An aspartate in a loop of the target sat at the heart of this site, hydrogen-bonded to the backbone of the binder's first helix. The target was a DUF2442 domain-containing protein from Coriobacteriales, possibly one domain of it, and the binder was a 72-residue minibinder.

Our target: MYFDVASVVANDDFTLSLVFEDGKSGIYDMKPLIGKGPWEHLASLSFFKTVSIDCGTAVWPGDIDIAPEELYENCIA

Our starting binder: SPYNRLNYVIRVREGGRTLDFVVEDVTYREAVLAVREIAKLYPDAESIEAYRLDENGEPLPSYSISAARVLQ

Backbone model:
Amino acid sequence: MYFDVASVVANDDFTLSLVFEDGKSGIYDMKPLIGKGPWEHLASLSFFKTVSIDCGTAVWPGDIDIAPEELYENCIA
Amino acid sequence: SPYNRLNYVIRVREGGRTLDFVVEDVTYREAVLAVREIAKLYPDAESIEAYRLDENGEPLPSYSISAARVLQ
């Protein structure tokens, strides 16, 4: 399951801890996106923590998701 | 920088033909759902792949959604 996200945890510092279906893991920093365009509401930590997995990627309420290749290629171990 | 909404082309290959369906301004979840709907319409297709489009409308071959991967 190439690029598919297997688990996601939203951290208090506005990062995502990710494990992908191929076993890769990493931290993706959402802070550069927060407050811009579709990412406006992620500035609330309580809203940020509502993240879940749907269709193989990280999803928030309100039709907010991110292409899983972005997470995969840009997370840091 | 990642975008919440992107453009995709869903490419159906069937019987030596290629049919392209452009889906614009969609979330990743919406793109996956569109692939599933197209797969219902073309049950005999040899392949169905959605490609993310770049800013010039060109497919990015490394970033694809395969019907075989997302069907349920």
């Amino acid at each position: 399951m190439y690029f598919d996200v297997a688990s996601v945890v939203a951290n208090d510092d506005f990062t995502l801890s990710l494990v992908f279906e191929d076993g890769k893991s990493g931290i993706y920093d959402m802070k550069p996106l927060i407050g811009k365009g579709p990412w406006e509401h992620l500035a609330s930590l309580s809203f940020f923590k509502t993240v879940s997995i749907d269709c193989g990627t990280a999803v928030w309420p309100g039709d907010i998701d991110i292409a899983p290749e972005e997470l995969y290629e840009n997370c840091i171990a | 920088s990642p975008y919440n909404r992107l453009n995709y082309v869903i490419r159906v290959r069937e019987g030596g033909r290629t049919l392209d369906f452009v889906v614009e301004d969609v979330t990743y979840r919406e793109a996956v759902l569109a692939v599933r709907e197209i797969a219902k319409l073309y049950p005999d297709a040899e392949s169905i792949e959605a490609y993310r489009l770049d800013e010039n409308g060109e497919p990015l071959p490394s970033y694809s959604i395969s019907a075989a991967r997302v069907l349920q």

That aspartate was D65, and its partners were the binder's Y28 and R29. Every structure and binding effect you'll meet here was computed, and none was measured. Each mutant was built on the template, the best design up to that point, and compared with it.

## Mutant 1: N4L

All told, the N4L mutant was predicted to bind the target far more weakly. In a binder loop, N4 had rested against the target's P38 and W39 and hydrogen-bonded to the backbone of D65. Leucine's side chain cannot make that bond, which may be why no reliable complex emerged.

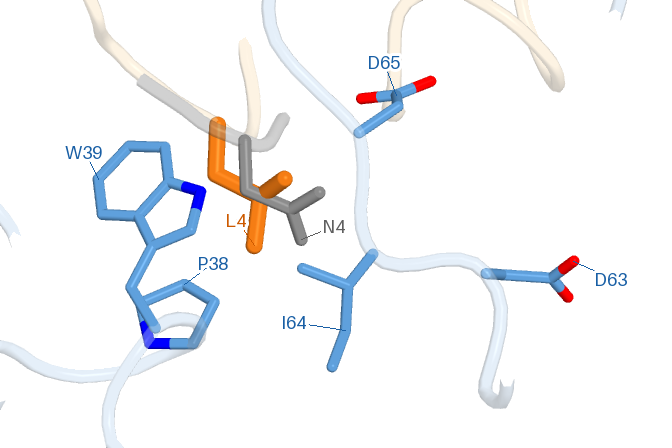
N4L beside the target's P38, W39 and D65, with the old side chain gray, the new one orange and target residues blue. The close-ups each come from a single predicted structure, whose polar contacts are dashed; the text goes by what most predictions agree on, which may be fewer bonds.

## Mutant 2: N4V

N4V, placed in the template, shifted predicted binding unfavorably. Valine still lay against the target's P38 and W39, but the hydrogen bond was gone. Together with leucine, this suggested that a greasy surface could not replace the asparagine's amide.

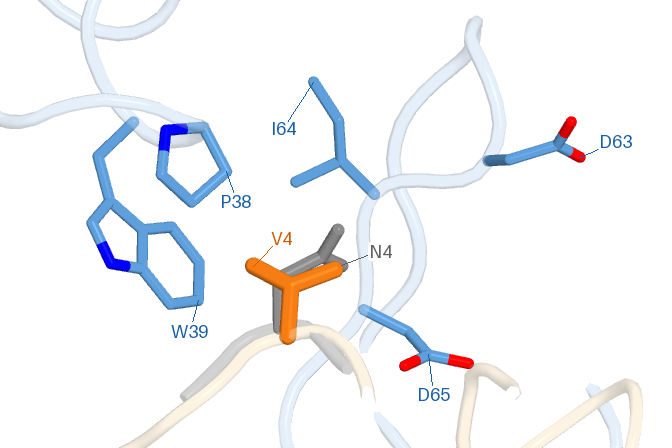
N4V with the target's P38, W39 and D65.

## Mutant 3: Y28W

So, Y28W versus the template: the mutant was expected to bind much more weakly. On the binder's first helix, Y28 had nestled against the target's T57, A67 and P68. With tryptophan, the binder could not be placed with confidence. Perhaps the larger ring did not fit the space.

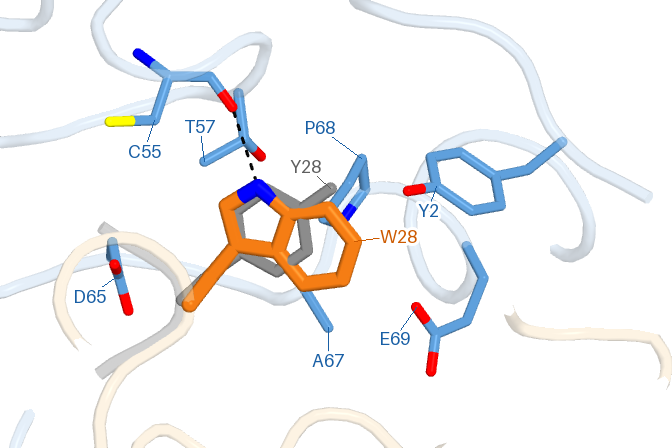
Y28W among the target's T57, D65, A67 and P68.

## Mutant 4: E30Q

With E30Q, on the same helix, predicted binding improved over the template. E30 had held a negative charge close to the target's D63, also negative. Glutamine, similar in size but neutral, only grazed D63 and presumably relieved the repulsion. The binder's R29 also settled against the target's D54, and its R69 against Y2. This mutant became the template.

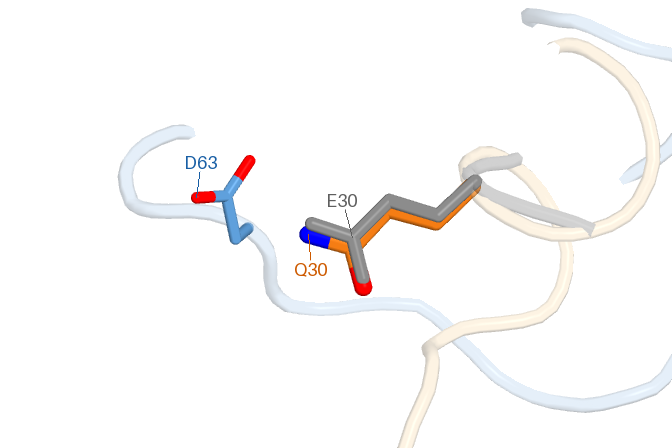
E30Q next to the target's D63.

## Mutant 5: P2K

The P2K mutant was predicted to bind about as well as the template. The proline, in the binder's opening loop, had no lasting contact, and lysine merely brushed the target's W39. The binder's R29 lost its packing against D54, at no evident cost. We kept the proline.

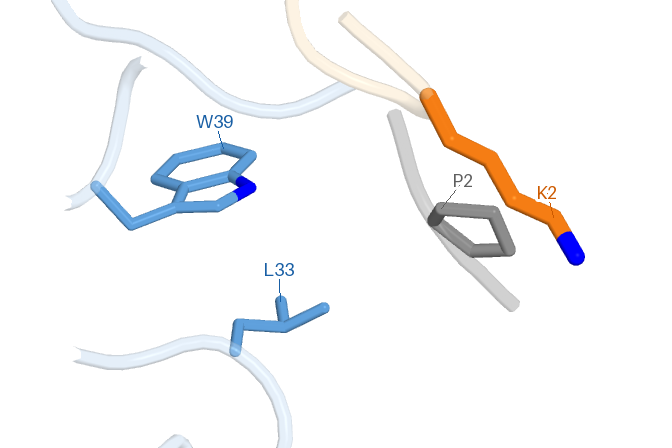
P2K near the target's L33 and W39.

## Mutant 6: S1G

S1G left computed binding roughly where it was. The binder's first residue had only skimmed the target's E70, so there was probably little to lose when glycine gave that up. The binder's T27 picked up contact with D63, but the template stayed unchanged.

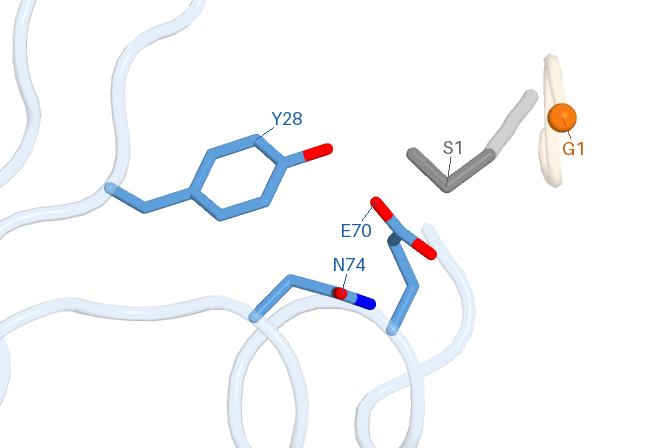
S1G with the target's Y28, E70 and N74.

## Mutant 7: N4M and Y28V

So, N4M with Y28V versus the template: the prediction was far weaker binding. No trustworthy arrangement was found. Methionine replaced the amide beside the target's P38 and W39, while valine removed the ring from T57, A67 and P68. Either swap could have been responsible.

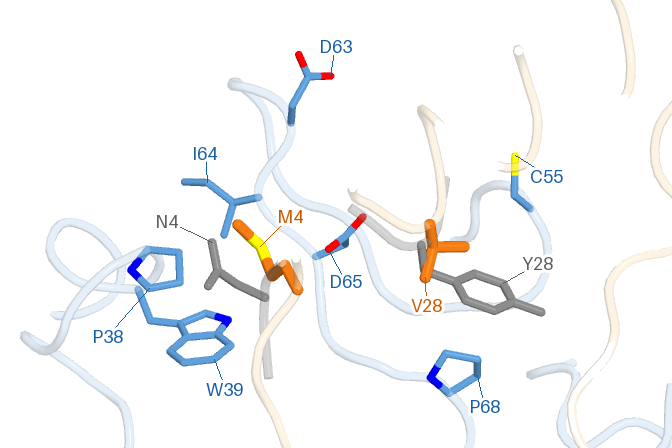
N4M and Y28V with the target's P38, W39, D65 and P68.

## Mutant 8: Y28V and R29L

With Y28V and R29L, modelled binding deteriorated sharply. Both positions kept their backbone hydrogen bonds to the target's D65, so those bonds alone were evidently not enough. Valine touched T57 and D65 but no longer reached A67 or P68. Leucine lay against D54, C55 and V59, but could not make arginine's salt bridge to D54. We could not divide the cost between them.

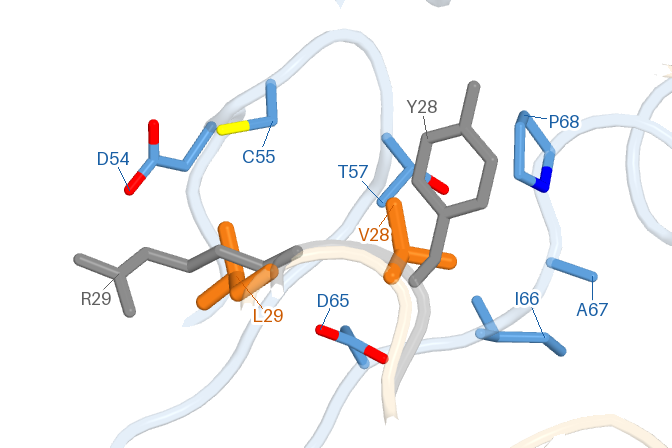
Y28V and R29L facing the target's D54, C55, T57, D65, A67 and P68.

## Mutant 9: V32S and Y63Q

All told, the mutant with V32S and Y63Q was predicted to bind far more weakly. The binder's V32 had covered the target's C55. Its Y63, in a loop, had leaned on F3, E69 and E73 and hydrogen-bonded to E73. Both swaps traded nonpolar surface for smaller polar groups, a plausible reason why no dependable complex appeared.

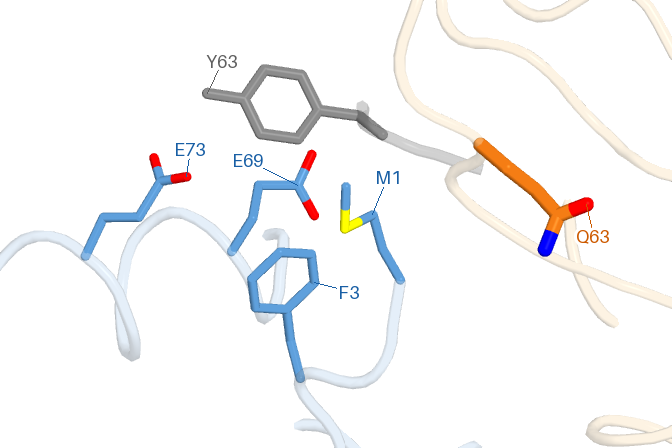
Y63Q, laid onto the earlier design's pose, with the target's F3, E69 and E73.

## Mutant 10: S1N and S64W

S1N and S64W together shifted predicted binding strongly for the worse. Asparagine lay on the target's P38 and W39, whereas serine had just grazed E70. Position 64, on a binder strand, gained a backbone hydrogen bond to the target's Y2, and the binder's Y28 bonded to Y2 as well. These gains did not explain the loss, though they hinted that the binder had shifted.

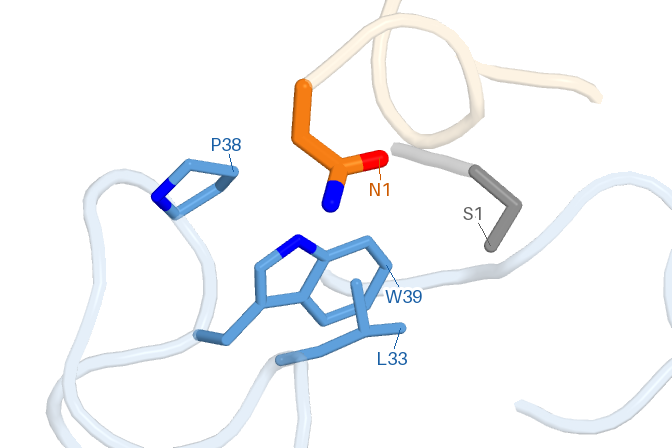
S1N, with the old binder laid onto the new pose, near the target's L33, P38 and W39.

## Mutant 11: Y63V

So, Y63V versus the template: the mutant was expected to bind much more weakly. Valine held none of the tyrosine's contacts with the target's F3, E69 and E73. Here the swap stood alone, so we could infer that the ring's reach, its hydroxyl, or both mattered.

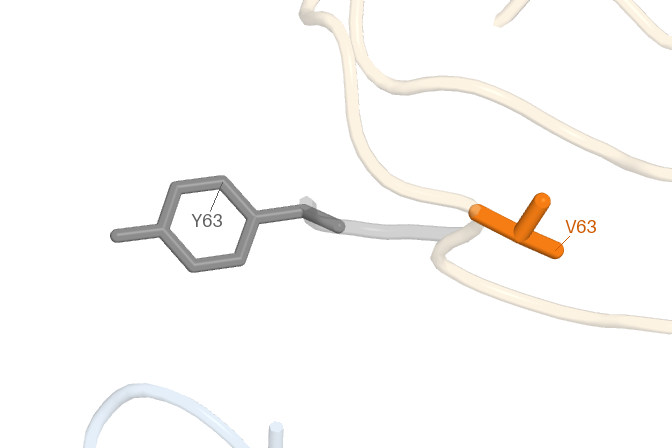
Y63V, with the old binder laid onto the new pose and no target residue close enough to draw.

## Mutant 12: R5H and R52Y

With R5H and R52Y, computed binding fell steeply. Position 5 hardly touched the target's D63 before or after. On the binder's third strand, however, R52 had formed a salt bridge with E69, and tyrosine made no stable contact. That was the likelier cause, though it was never tested alone. New packing elsewhere, including the binder's L33 on the target's C55, did not compensate.

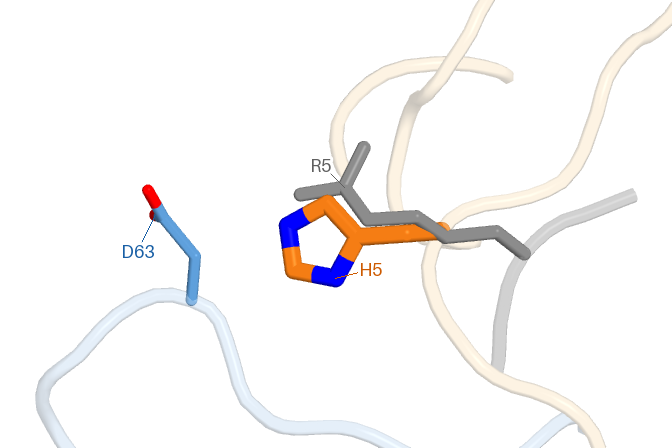
R5H beside the target's D63.

## Mutant 13: R29H and Y63V

The mutant with R29H and Y63V was predicted to bind far more weakly, and it had no convincing docked structure. Histidine, shorter and mostly neutral, was a poor stand-in for arginine's salt bridge to the target's D54. But Y63V had been very costly by itself, so we learned little about R29H.

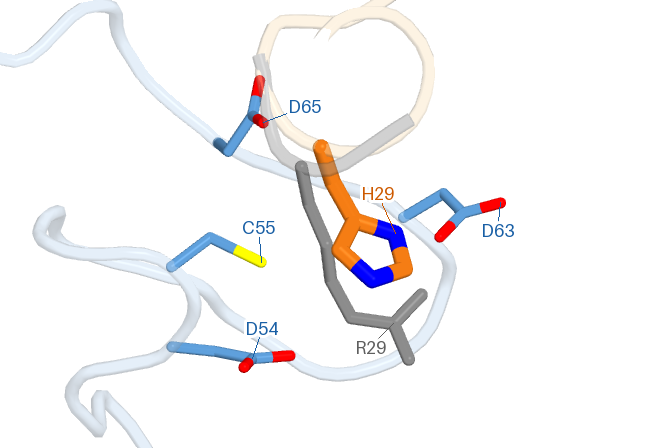
R29H with the target's D54, C55, D63 and D65.

## Mutant 14: P2S

P2S, placed in the template, left predicted binding essentially unchanged. Neither residue stayed in touch with the target. The binder's T27 gained packing on D63, while its R29 lost packing on D54. As with lysine, this position seemed tolerant, and the proline stayed.

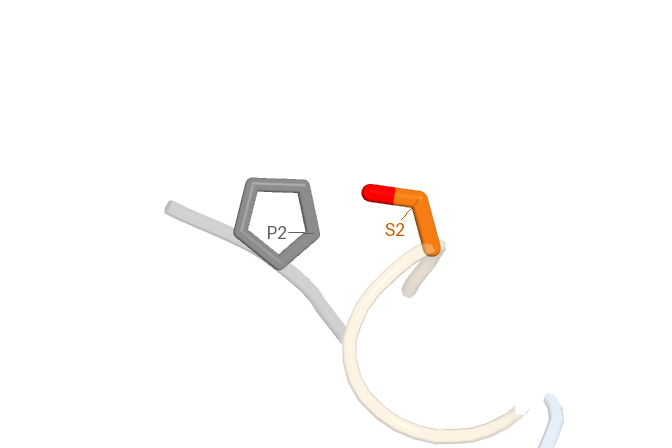
P2S, with the old binder laid onto the new pose and no target residue near enough to show.

## Mutant 15: S62D

So, S62D versus the template: the mutant was predicted to bind tighter. In the loop next to the binder's Y63, both serine and aspartate only brushed the target's M1 and F3, and R29 again lost packing on D54. The contacts did not explain the gain. Attraction to the target's positively charged amino terminus was one guess. We carried S62D forward.

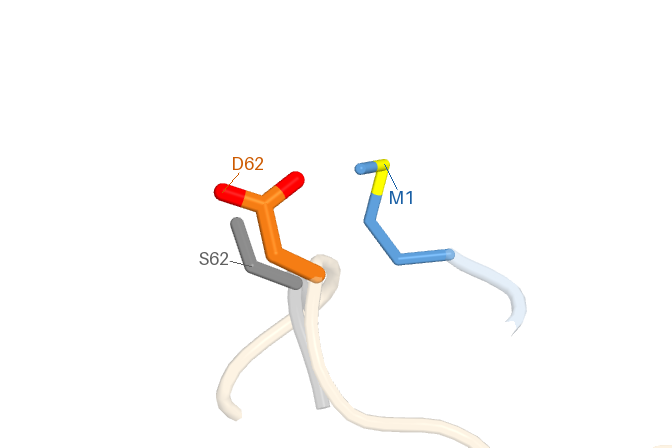
S62D near the target's M1.

## Mutant 16: Y3P and L33F

With Y3P and L33F, predicted binding improved over the template. The binder's Y3 had lain on the target's I66 and E70, with a backbone hydrogen bond to A67. Proline gave these up and only skimmed W39. On the binder's first helix, F33 reached the target's C55, which leucine had not steadily done.

The opening loop also found new contacts: P2 against the target's L33 and E70, and N4 hydrogen-bonded to the backbone of D63. A reseated loop, better cover for the cysteine, or both might have helped. We kept both swaps.

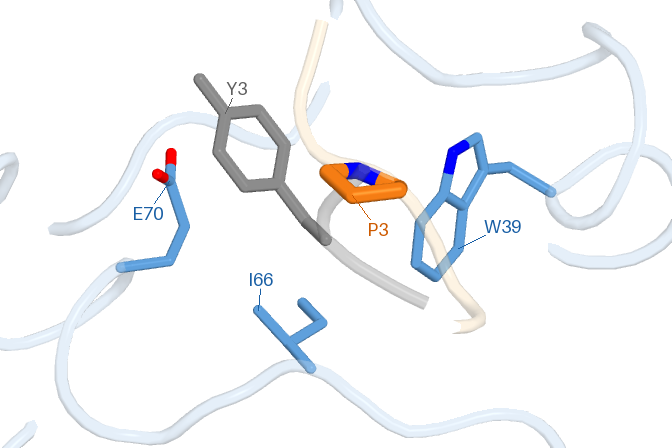
Y3P with the target's W39, I66 and E70.

## What this target wants

The best design carried Y3P, E30Q, L33F and S62D. It was predicted to bind far better than the starting binder, with a confidently modelled interface.

Our final binder: SPPNRLNYVIRVREGGRTLDFVVEDVTYRQAVFAVREIAKLYPDAESIEAYRLDENGEPLPDYSISAARVLQ

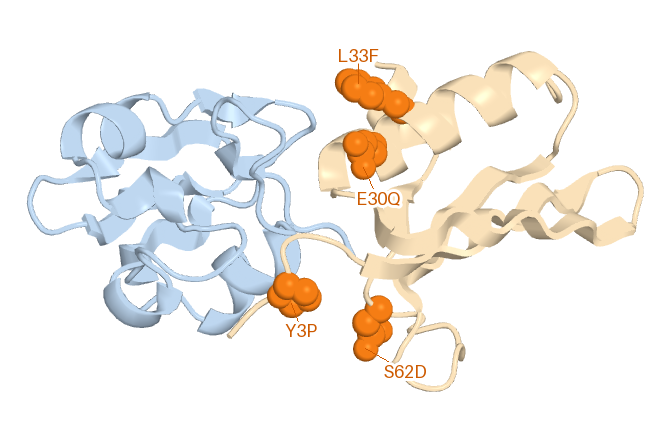
The whole final complex, with the target pale blue, the binder pale orange and the side chains changed from the start as orange spheres.

The predictions favored asparagine at binder position 4, bonding to the target's backbone beside P38 and W39. They favored tyrosine at 28, against T57, A67 and P68, and tyrosine at 63, reaching F3, E69 and E73. Single swaps also supported neutral glutamine at 30 and aspartate at 62.

Less certainly, because the evidence came from paired swaps, they favored arginines at 29 and 52 facing the target's D54 and E69, nonpolar residues at 32 and 33 over C55, and proline at 3.

What they disfavored was a greasy side chain at 4, a bulkier ring at 28, a short side chain at 63, and a negative charge beside the target's D63.